User: What surface of the target, a CbtA family toxin from Enterobacteriaceae, does this antibody Fv cover?

Target: MKKQPVSPNRTLSCCLSPADVWHTLLAYLLEKHYGLTLSDTPFSGKGAIQAYIDAGISLTEALNSIVEKYDLVRTDQGNV

Starting design: VH: QVQLKQSDAELVKPGASVKISCKASGYTGTTNIIHWVKQKPEQGLDWIGYIDISNGKIKYNEKFKDKVTLTADKSSSTASMHLNSLTSEDSAVYFCKRYDNDVYYWGQGTTLTVSS VL: DILMTQSHKFMSTSVGDRVSITCKASQDVFIILAWYQQKPGRSPKVLIYSASSRHTGVPDRFTGSGSGTDFTLTISNVQSEDLTDYFCQQAYSTPETFGVGTKLELK

Predicted structure:
């Protein structure tokens, strides 16, 4: 699913920090696949995501640490 | 603003059971995960566990799994903590709390006194 | 379980002074660390979250620093209302764990 023509509505990626991108992706993946709202966790705090990036931790590793803390099970595996 | 309002203080006898409630009110957004914390005088704070009001998912601190049962009522946005087989070691102030991005909410606390 | 250690149960200070309260985690908690103030009979009030971010409405005389295992809450220009209990909390892993607290007292 690739959308090549970008619709630049002055909100596009030129202004997003790596931490903003990570926050958006983590929030999306947690909600979609696990039913967890990232904002209900201390991991959504201002410096927390940047600290993962600065430590060289991958997005997948960051996701997995949250999954482990909350004992999450994928909700969309097996077409629930 | 979301507020966490807890039930009133309780004075109970050893061996009884008690229910402490925590209601999210004041803001119409979703309130999902409620954590519970025990504070004994002079012993600091212990995390008990959490419940997700939206789907009933629970995680207990292993230390409390045989003492505590967490429940939720989604329609009233209320989480409840049930303590069984009470002893004097259960006398404490119990708090509910939640995270909402950069905001940490705590209930006012519910004092439980177990006395013969 | 991650043990949170505050090395001083009591600290003496004077109004106007600068004081630093320390907290050490037994394992790396990255920056998922909060500092609380608690007055007798009241709920904990969060001062600092994510190790160094001030919670809304907290005066800037409260600063948090550190990461990993070693954390510091610094209170500059101590006020009389600051003479109460302070504790740290890690929320990186379950069970979430708390320091036993440091009581700040008038010298």
């Amino acid at each position: 699913m690739k959308k090549q023509p970008v619709s630049p509505n002055r909100t596009l990626s030129c202004c997003l920090s790596p931490a903003d991108v990570w926050h958006t992706l983590l929030a999306y993946l947690l909600e979609k696949h696990y039913g967890l709202t990232l904002s209900d966790t201390p991991f959504s705090g201002k410096g927390a995501i940047q600290a993962y990036i600065d430590a060289g931790i991958s997005l997948t590793e960051a996701l997995n640490s949250i999954v482990e803390k909350y004992d999450l099970v994928r909700t969309d595996q097996g077409n629930v | 603003q979301v507020q966490l309002k807890q039930s009133d203080a309780e004075l109970v006898k050893p061996g009884a059971s008690v229910k402490i409630s925590c209601k999210a009110s004041g803001y119409t957004g979703t309130t999902n995960i409620i954590h519970w914390v025990k504070q004994k005088p002079e012993q600091g704070l212990d995390w008990i566990g959490y419940i997700d009001i939206s789907n009933g998912k629970i995680k207990y601190n292993e230390k409390f799994k045989d003492k505590v049962t967490l429940t939720a009522d989604k329609s009233s946005s209320t989480a409840s903590m049930h303590l069984n087989s009470l002893t004097s070691e259960d006398s404490a102030v119990y708090f509910c709390k939640r995270y909402d991005n950069d905001v940490y909410y705590w209930g006012q606390g519910t004092t439980l006194t177990v006395s013969s | 379980d991650i043990l949170m250690t505050q090395s001083h149960k009591f600290m003496s200070t004077s109004v106007g002074d600068r004081v630093s309260i320390t907290c050490k985690a037994s394992q790396d908690v990255f920056i998922i660390l909060a500092w609380y103030q608690q007055k007798p009979g009241r709920s904990p009030k969060v001062l600092i979250y994510s190790a160094s971010s001030r919670h809304t409405g907290v005066p800037d005389r409260f600063t948090g620093s550190g990461s990993g295992t070693d954390f510091t809450l610094t209170i500059s220009n101590v006020q009389s209302e600051d003479l109460t209990d302070y504790f740290c909390q890690q929320a990186y892993s379950t069970p979430e764990t708390f320091g036993v607290g440091t009581k700040l007292e008038l010298k």

Model: It covers the loop around D40, P42 and F43, the following helix around A48 and Y52, and a patch at Y70 and D71. Binder residues carry a VH or VL label, target residues carry none, and numbering is sequential along each chain. All structures and binding effects here are computed, not measured in a laboratory. Each design is compared with the template, the best one so far.

User: What does VL F30Y/Y49W do? VL F30 rests against Y52 and I57, and VL Y49 against G45.

Model: Predicted binding is essentially unchanged, so the template stays. VL Y30 keeps the same partners, suggesting that either ring fits there, while VL W49 finds no lasting contact.

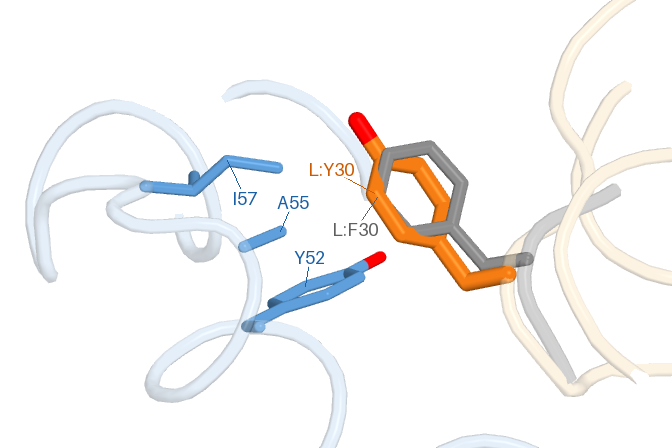
VL F30Y beside Y52, A55 and I57, with the old side chain gray, the new one orange and target residues blue. In every panel, a dashed line is a polar contact in that particular model; the text counts only contacts that most of the models share.

User: And VH Y50L with VL A91H? VH Y50 lies against Y70 and hydrogen-bonds to its backbone, while VL A91 touches P42.

Model: This is a better predicted binder and becomes the template. VH L50 still meets Y70, without the hydrogen bond. VL H91 keeps P42 and adds a backbone hydrogen bond with K69. That link may help, though neither substitution can be credited alone.

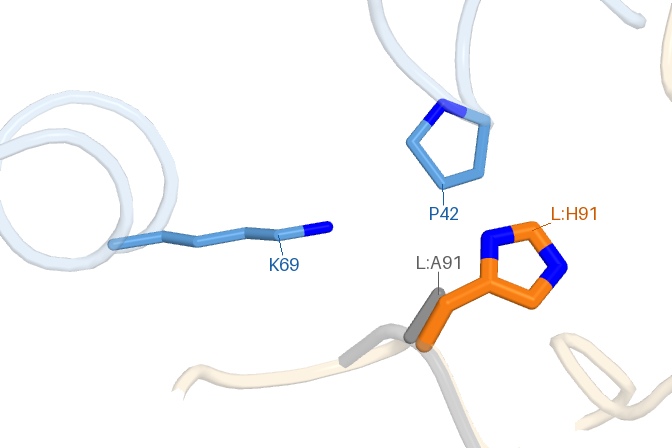
VL A91H with P42 and K69.

User: What about VH I33Y/L50S? Both residues touch Y70, and VH I33 also contacts D40, with a backbone hydrogen bond.

Model: The pair is expected to reduce affinity sharply, and no reliable binding arrangement emerges. Adding bulk at one position while removing a hydrophobic side chain at the other plausibly spoils the fit around Y70.

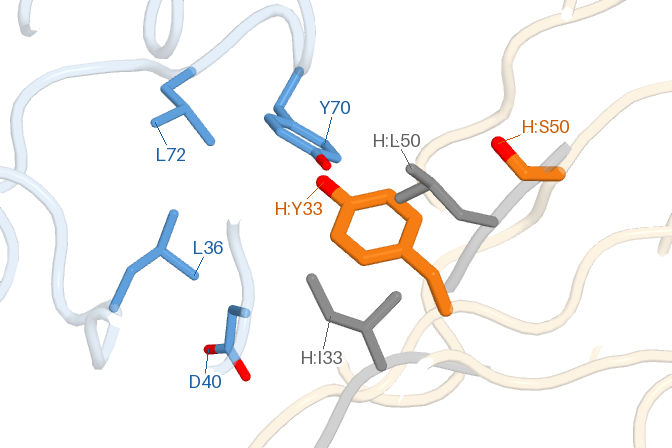
VH I33Y/L50S near L36, D40, Y70 and L72.

User: How does VH Y99N/D102A fare? VH Y99 lies along D40, T41 and P42, and VH D102 grazes P42, S44 and G45.

Model: It is a far poorer predicted binder, with an uncertain position on the target. Losing the broad tyrosine surface against the loop is a likely cause, but the alanine may contribute.

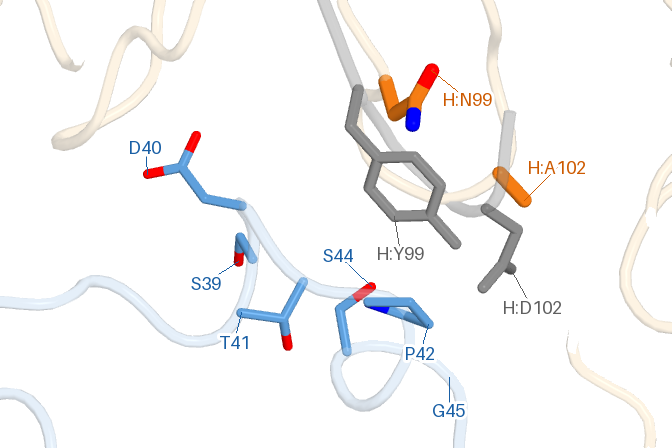
VH Y99N/D102A laid onto the template's pose, near the loop from S39 to G45.

User: Consider VH T30A with VL F30R. VH T30 brushes T37, S39 and D40, while VL F30 covers A51, Y52, A55 and I57.

Model: These substitutions are predicted to diminish binding. VH A30 sits against T37. VL R30 keeps Y52 and I57 and forms a salt bridge with E61, but leaves both alanines. An exposed ion pair may be poor compensation for a ring on this nonpolar surface.

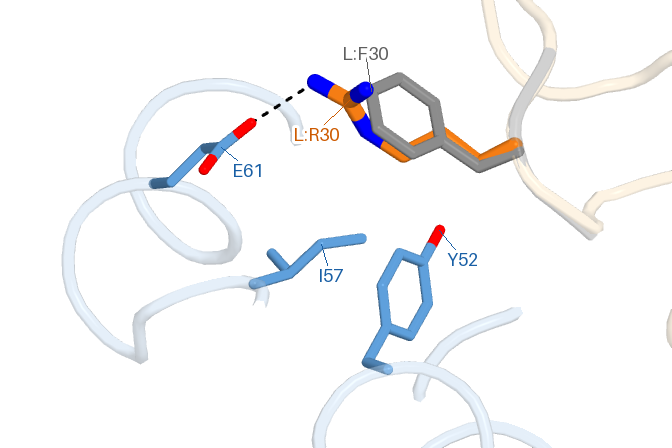
VL F30R with Y52, I57 and E61, the old binder laid onto the new pose.

User: What if VH D100Y accompanies VL F30Y? VH D100 has no persistent partner, and VL F30 covers the patch from A51 to I57.

Model: The combination is expected to enhance affinity, and both substitutions carry forward. VH Y100 reaches S39, and VL Y30 touches Y52, A55 and I57. VH T30 gains hydrogen bonds to E31 and T37, and VH T31 to D40. VL F30Y appeared earlier in a neutral pair, so VH Y100 is the likelier contributor, perhaps by adding contact and removing negative charge near D40.

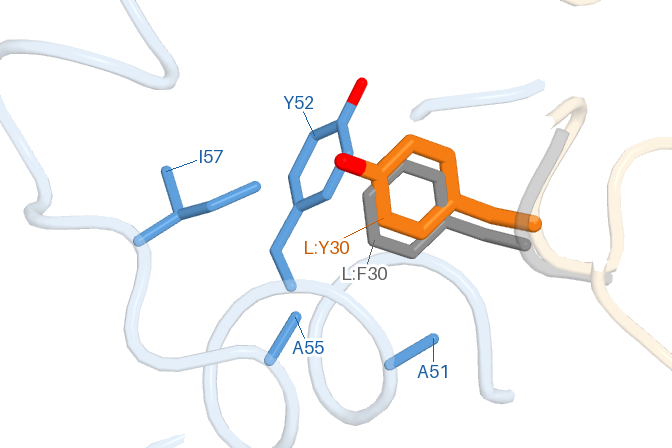
VL F30Y with A51, Y52, A55 and I57.

User: And VH Y99G with VL Y30F? VH Y99 runs along D40, T41 and P42, and VL Y30 meets Y52, A55 and I57.

Model: The result is a poorer predicted binder. VH G99 only skims S39 and D40, and the salt bridge from VH R98 to D40 disappears. VL F30 still covers A51, Y52 and I57, so the glycine is the more probable cause.

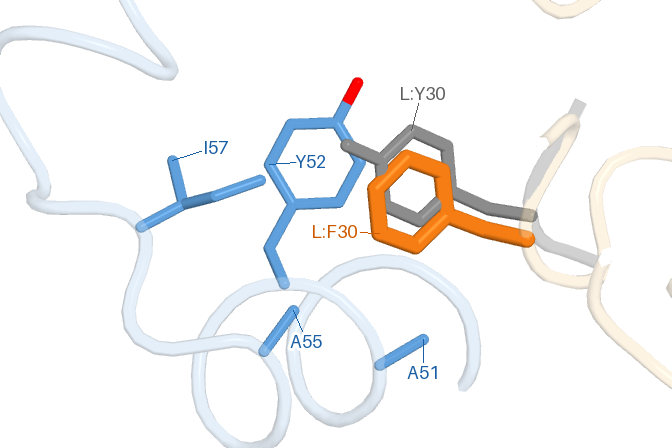
VL Y30F with A51, Y52, A55 and I57.

User: What does VH T30A with VL Y30R do on this template? VH T30 now hydrogen-bonds to E31 and T37, and VL Y30 lies on Y52, A55 and I57.

Model: It is predicted to diminish binding greatly. VH A30 cannot make those side-chain hydrogen bonds. VL R30 touches I57 and pairs with E61, but both it and VL Y92 lose Y52. The drop may exceed the earlier one because this template has more to lose.

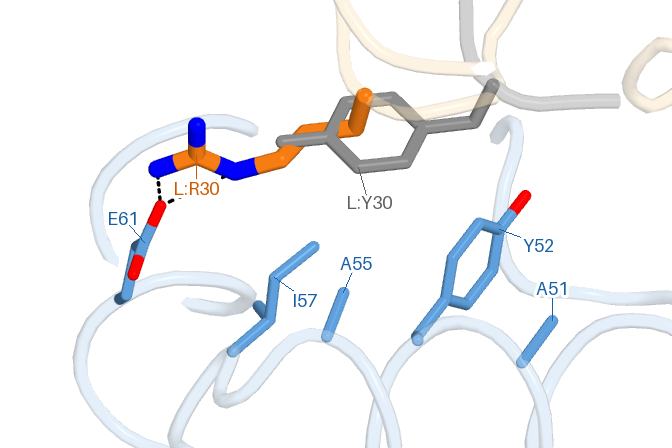
VL Y30R with Y52, A55, I57 and E61.

User: How about VL I31L/H91W? VL I31 sits against G47, A48 and A51, and VL H91 against P42.

Model: Expected affinity is much reduced. VL L31 loses A48, whereas VL W91 keeps P42, reaches T41 and makes a backbone hydrogen bond with K69. Leucine's different branching may fit the helix badly, or tryptophan may be too bulky; the contacts do not settle which.

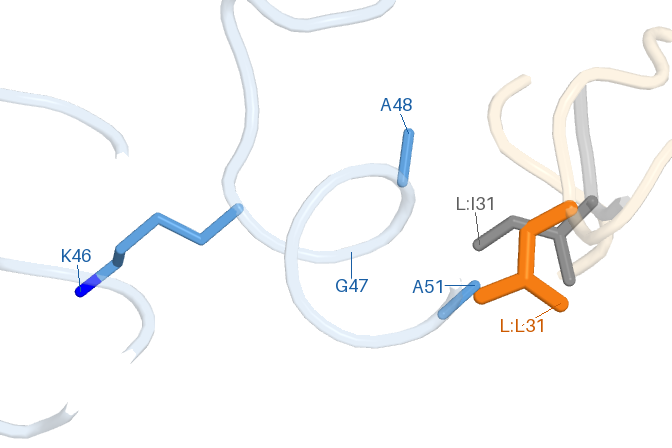
VL I31L with K46, G47, A48 and A51.

User: Take VH Y100D with VL Y30K. VH Y100 touches S39, and VL Y30 touches Y52, A55 and I57.

Model: That makes a much poorer predicted binder, with no dependable placement on the target. Both rings give way to charges, probably unwelcome near the acidic D40 and on the nonpolar helix face.

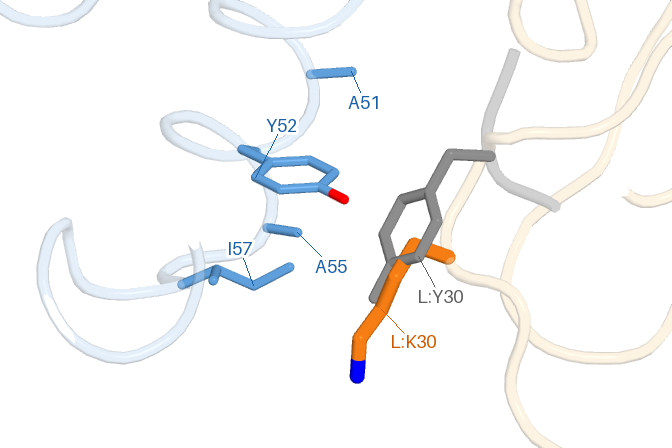
VL Y30K with A51, Y52, A55 and I57.

User: What about VH T31A alone? The threonine lies against T37 and hydrogen-bonds to T37 and D40.

Model: It is expected to reduce affinity. The alanine only brushes G35, L36 and D40, and the neighboring VH T30 loses its hydrogen bonds to E31 and T37 too. The missing hydroxyl seems to support a small polar network.

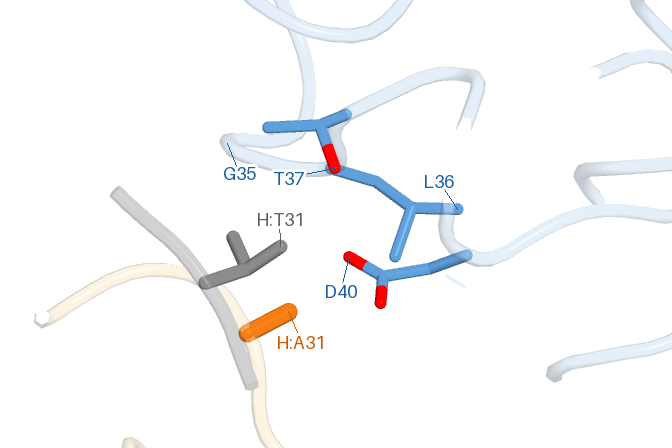
VH T31A with G35, L36, T37 and D40.

User: And VH D52I, where the aspartate just grazes G35?

Model: This substitution is predicted to boost binding and joins the template. The isoleucine lightly contacts L36, Y70 and L72, and VH T31 gains a hydrogen bond to the T37 backbone. A hydrophobic side chain probably suits these neighbors better than a carboxylate, which in an earlier template also comes close to the like-charged D40.

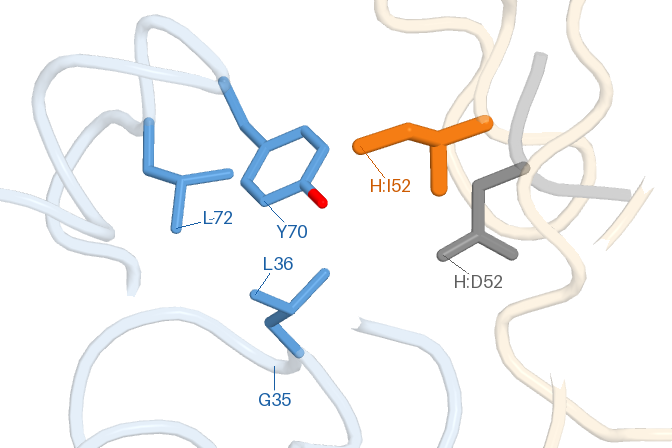
VH D52I with G35, L36, Y70 and L72.

User: What happens with VH Y104H? The tyrosine has no regular contact with the target.

Model: The design is a better predicted binder and takes over as template. The histidine has no steady partner either, but VH N101 gains a hydrogen bond to S39, and VH D102 bonds to S44. The effect is presumably indirect, perhaps through the shape of CDR-H3.

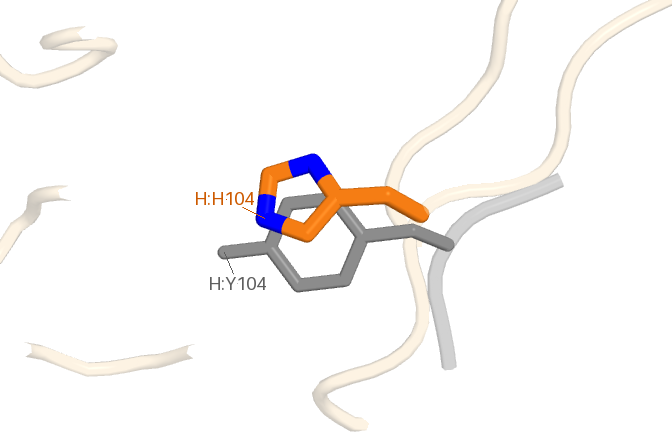
VH Y104H, with no target residue close enough to be drawn.

User: How does VL I32M compare? The isoleucine nestles among P42, F43 and A48.

Model: Expected affinity stays about level, and the template keeps isoleucine. Methionine meets the same residues, so this hydrophobic spot appears to accept a flexible side chain of similar size.

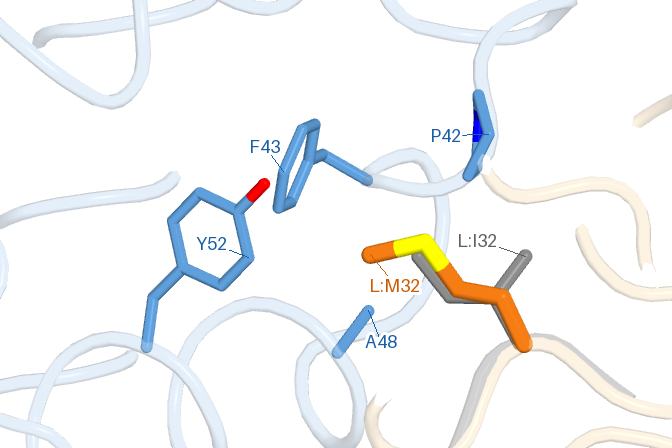
VL I32M with P42, F43, A48 and Y52.

User: And VH T31N? The threonine now touches L36 and hydrogen-bonds to D40 and the T37 backbone.

Model: It is neither a better nor a poorer predicted binder, so threonine stays. Asparagine keeps L36 and hydrogen-bonds to T37 and to the backbone of G35 and T37. Given the alanine result, hydrogen bonding seems to matter more here than the exact partners.

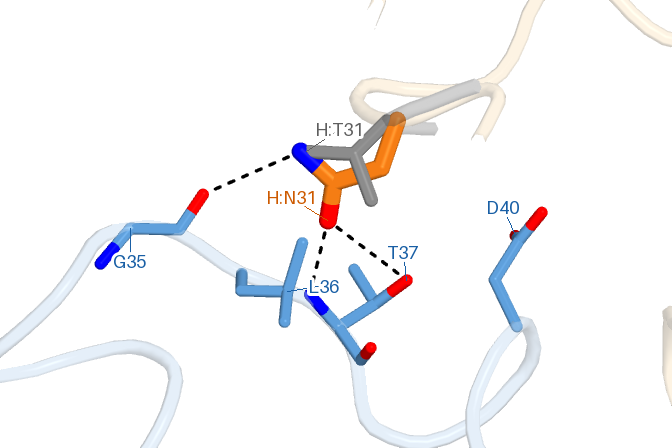
VH T31N with G35, L36, T37 and D40.

User: What does VL I31Y do, replacing the isoleucine against G47, A48 and A51?

Model: Tyrosine is predicted to diminish binding. It retains only A51. These small residues let the binder approach the helix closely, and a long, rigid ring probably cannot settle there as isoleucine does.

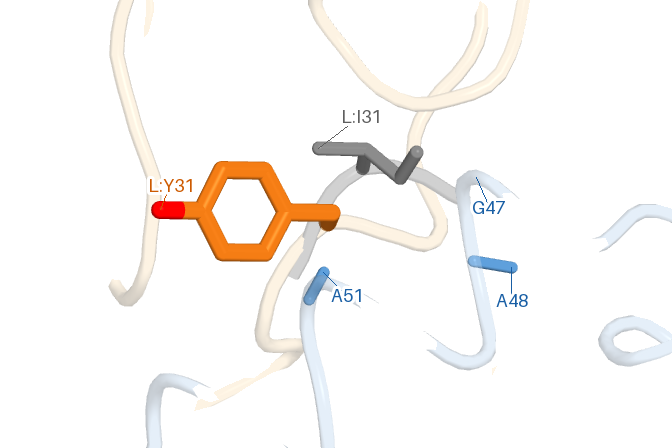
VL I31Y with G47, A48 and A51.

User: What about VH I33T with VL I32Y? VH I33 contacts L36, D40 and Y70, and VL I32 contacts P42, F43 and A48.

Model: Together they are expected to reduce affinity substantially. VH T33 stays on D40, with a backbone hydrogen bond, but loses L36 and Y70, and VH T31 slips from L36 and the T37 backbone. VL Y32 keeps its partners. Lost hydrophobic contact at VH T33 is a plausible reason, though crowding by the tyrosine remains possible.

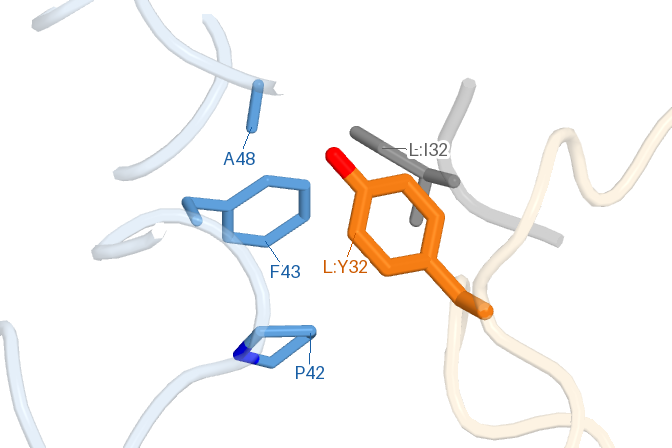
VL I32Y with P42, F43 and A48.

User: And VH Y99R with VL I31M? VH Y99 rests on T41 and P42, and VL I31 on G47, A48 and A51.

Model: This design is a far poorer predicted binder. VH R99 keeps both partners and hydrogen-bonds to the T41 backbone, while VL M31 holds only A51. That echoes the loss with VL Y31, although arginine may also be an inferior replacement for a ring against proline.

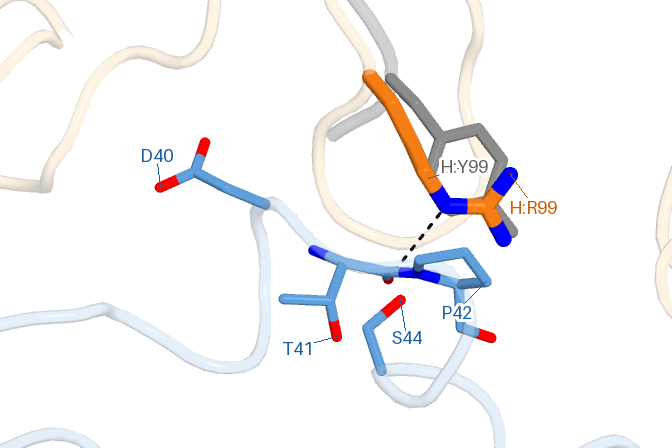
VH Y99R with D40, T41, P42 and S44.

User: Which design is best overall?

Model: The template carrying VH Y50L/D52I/D100Y/Y104H and VL F30Y/A91H is a far better predicted binder than the starting design, with a confidently modelled interface.

Its sequence: VH: QVQLKQSDAELVKPGASVKISCKASGYTGTTNIIHWVKQKPEQGLDWIGLIIISNGKIKYNEKFKDKVTLTADKSSSTASMHLNSLTSEDSAVYFCKRYYNDVHYWGQGTTLTVSS VL: DILMTQSHKFMSTSVGDRVSITCKASQDVYIILAWYQQKPGRSPKVLIYSASSRHTGVPDRFTGSGSGTDFTLTISNVQSEDLTDYFCQQHYSTPETFGVGTKLELK

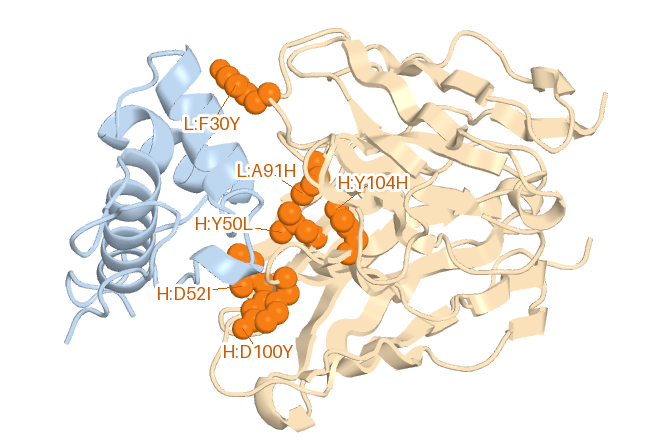
The whole complex, with the target pale blue, the binder pale orange and side chains that differ from the start as orange spheres.

User: What does this target want from a binder?

Model: The predictions favor aliphatic side chains around L36 and Y70, supplied by VH I33, L50 and I52. Along the loop from T37 to G45, they favor a hydrogen-bonding residue at VH 31, threonine or asparagine, and tyrosines at VH 99 and 100. VH N101 and VH D102 bond to the loop's serines, apparently helped indirectly by VH H104.

On the helix side, they favor an aromatic ring at VL 30, isoleucine at VL 31, and isoleucine or methionine at VL 32, with VL H91 beside P42. Salt bridges join VH R98 to D40, VH K59 to D71 and VL E96 to K69, though no substitution tests these residues.

The predictions argue against aspartate at VH 52, alanine at VH 31 and tyrosine at VL 31. Evidence from paired substitutions, which is less certain, also discourages aspartate at VH 100, positive charge at VL 30, and replacing VH I33 or VH Y99.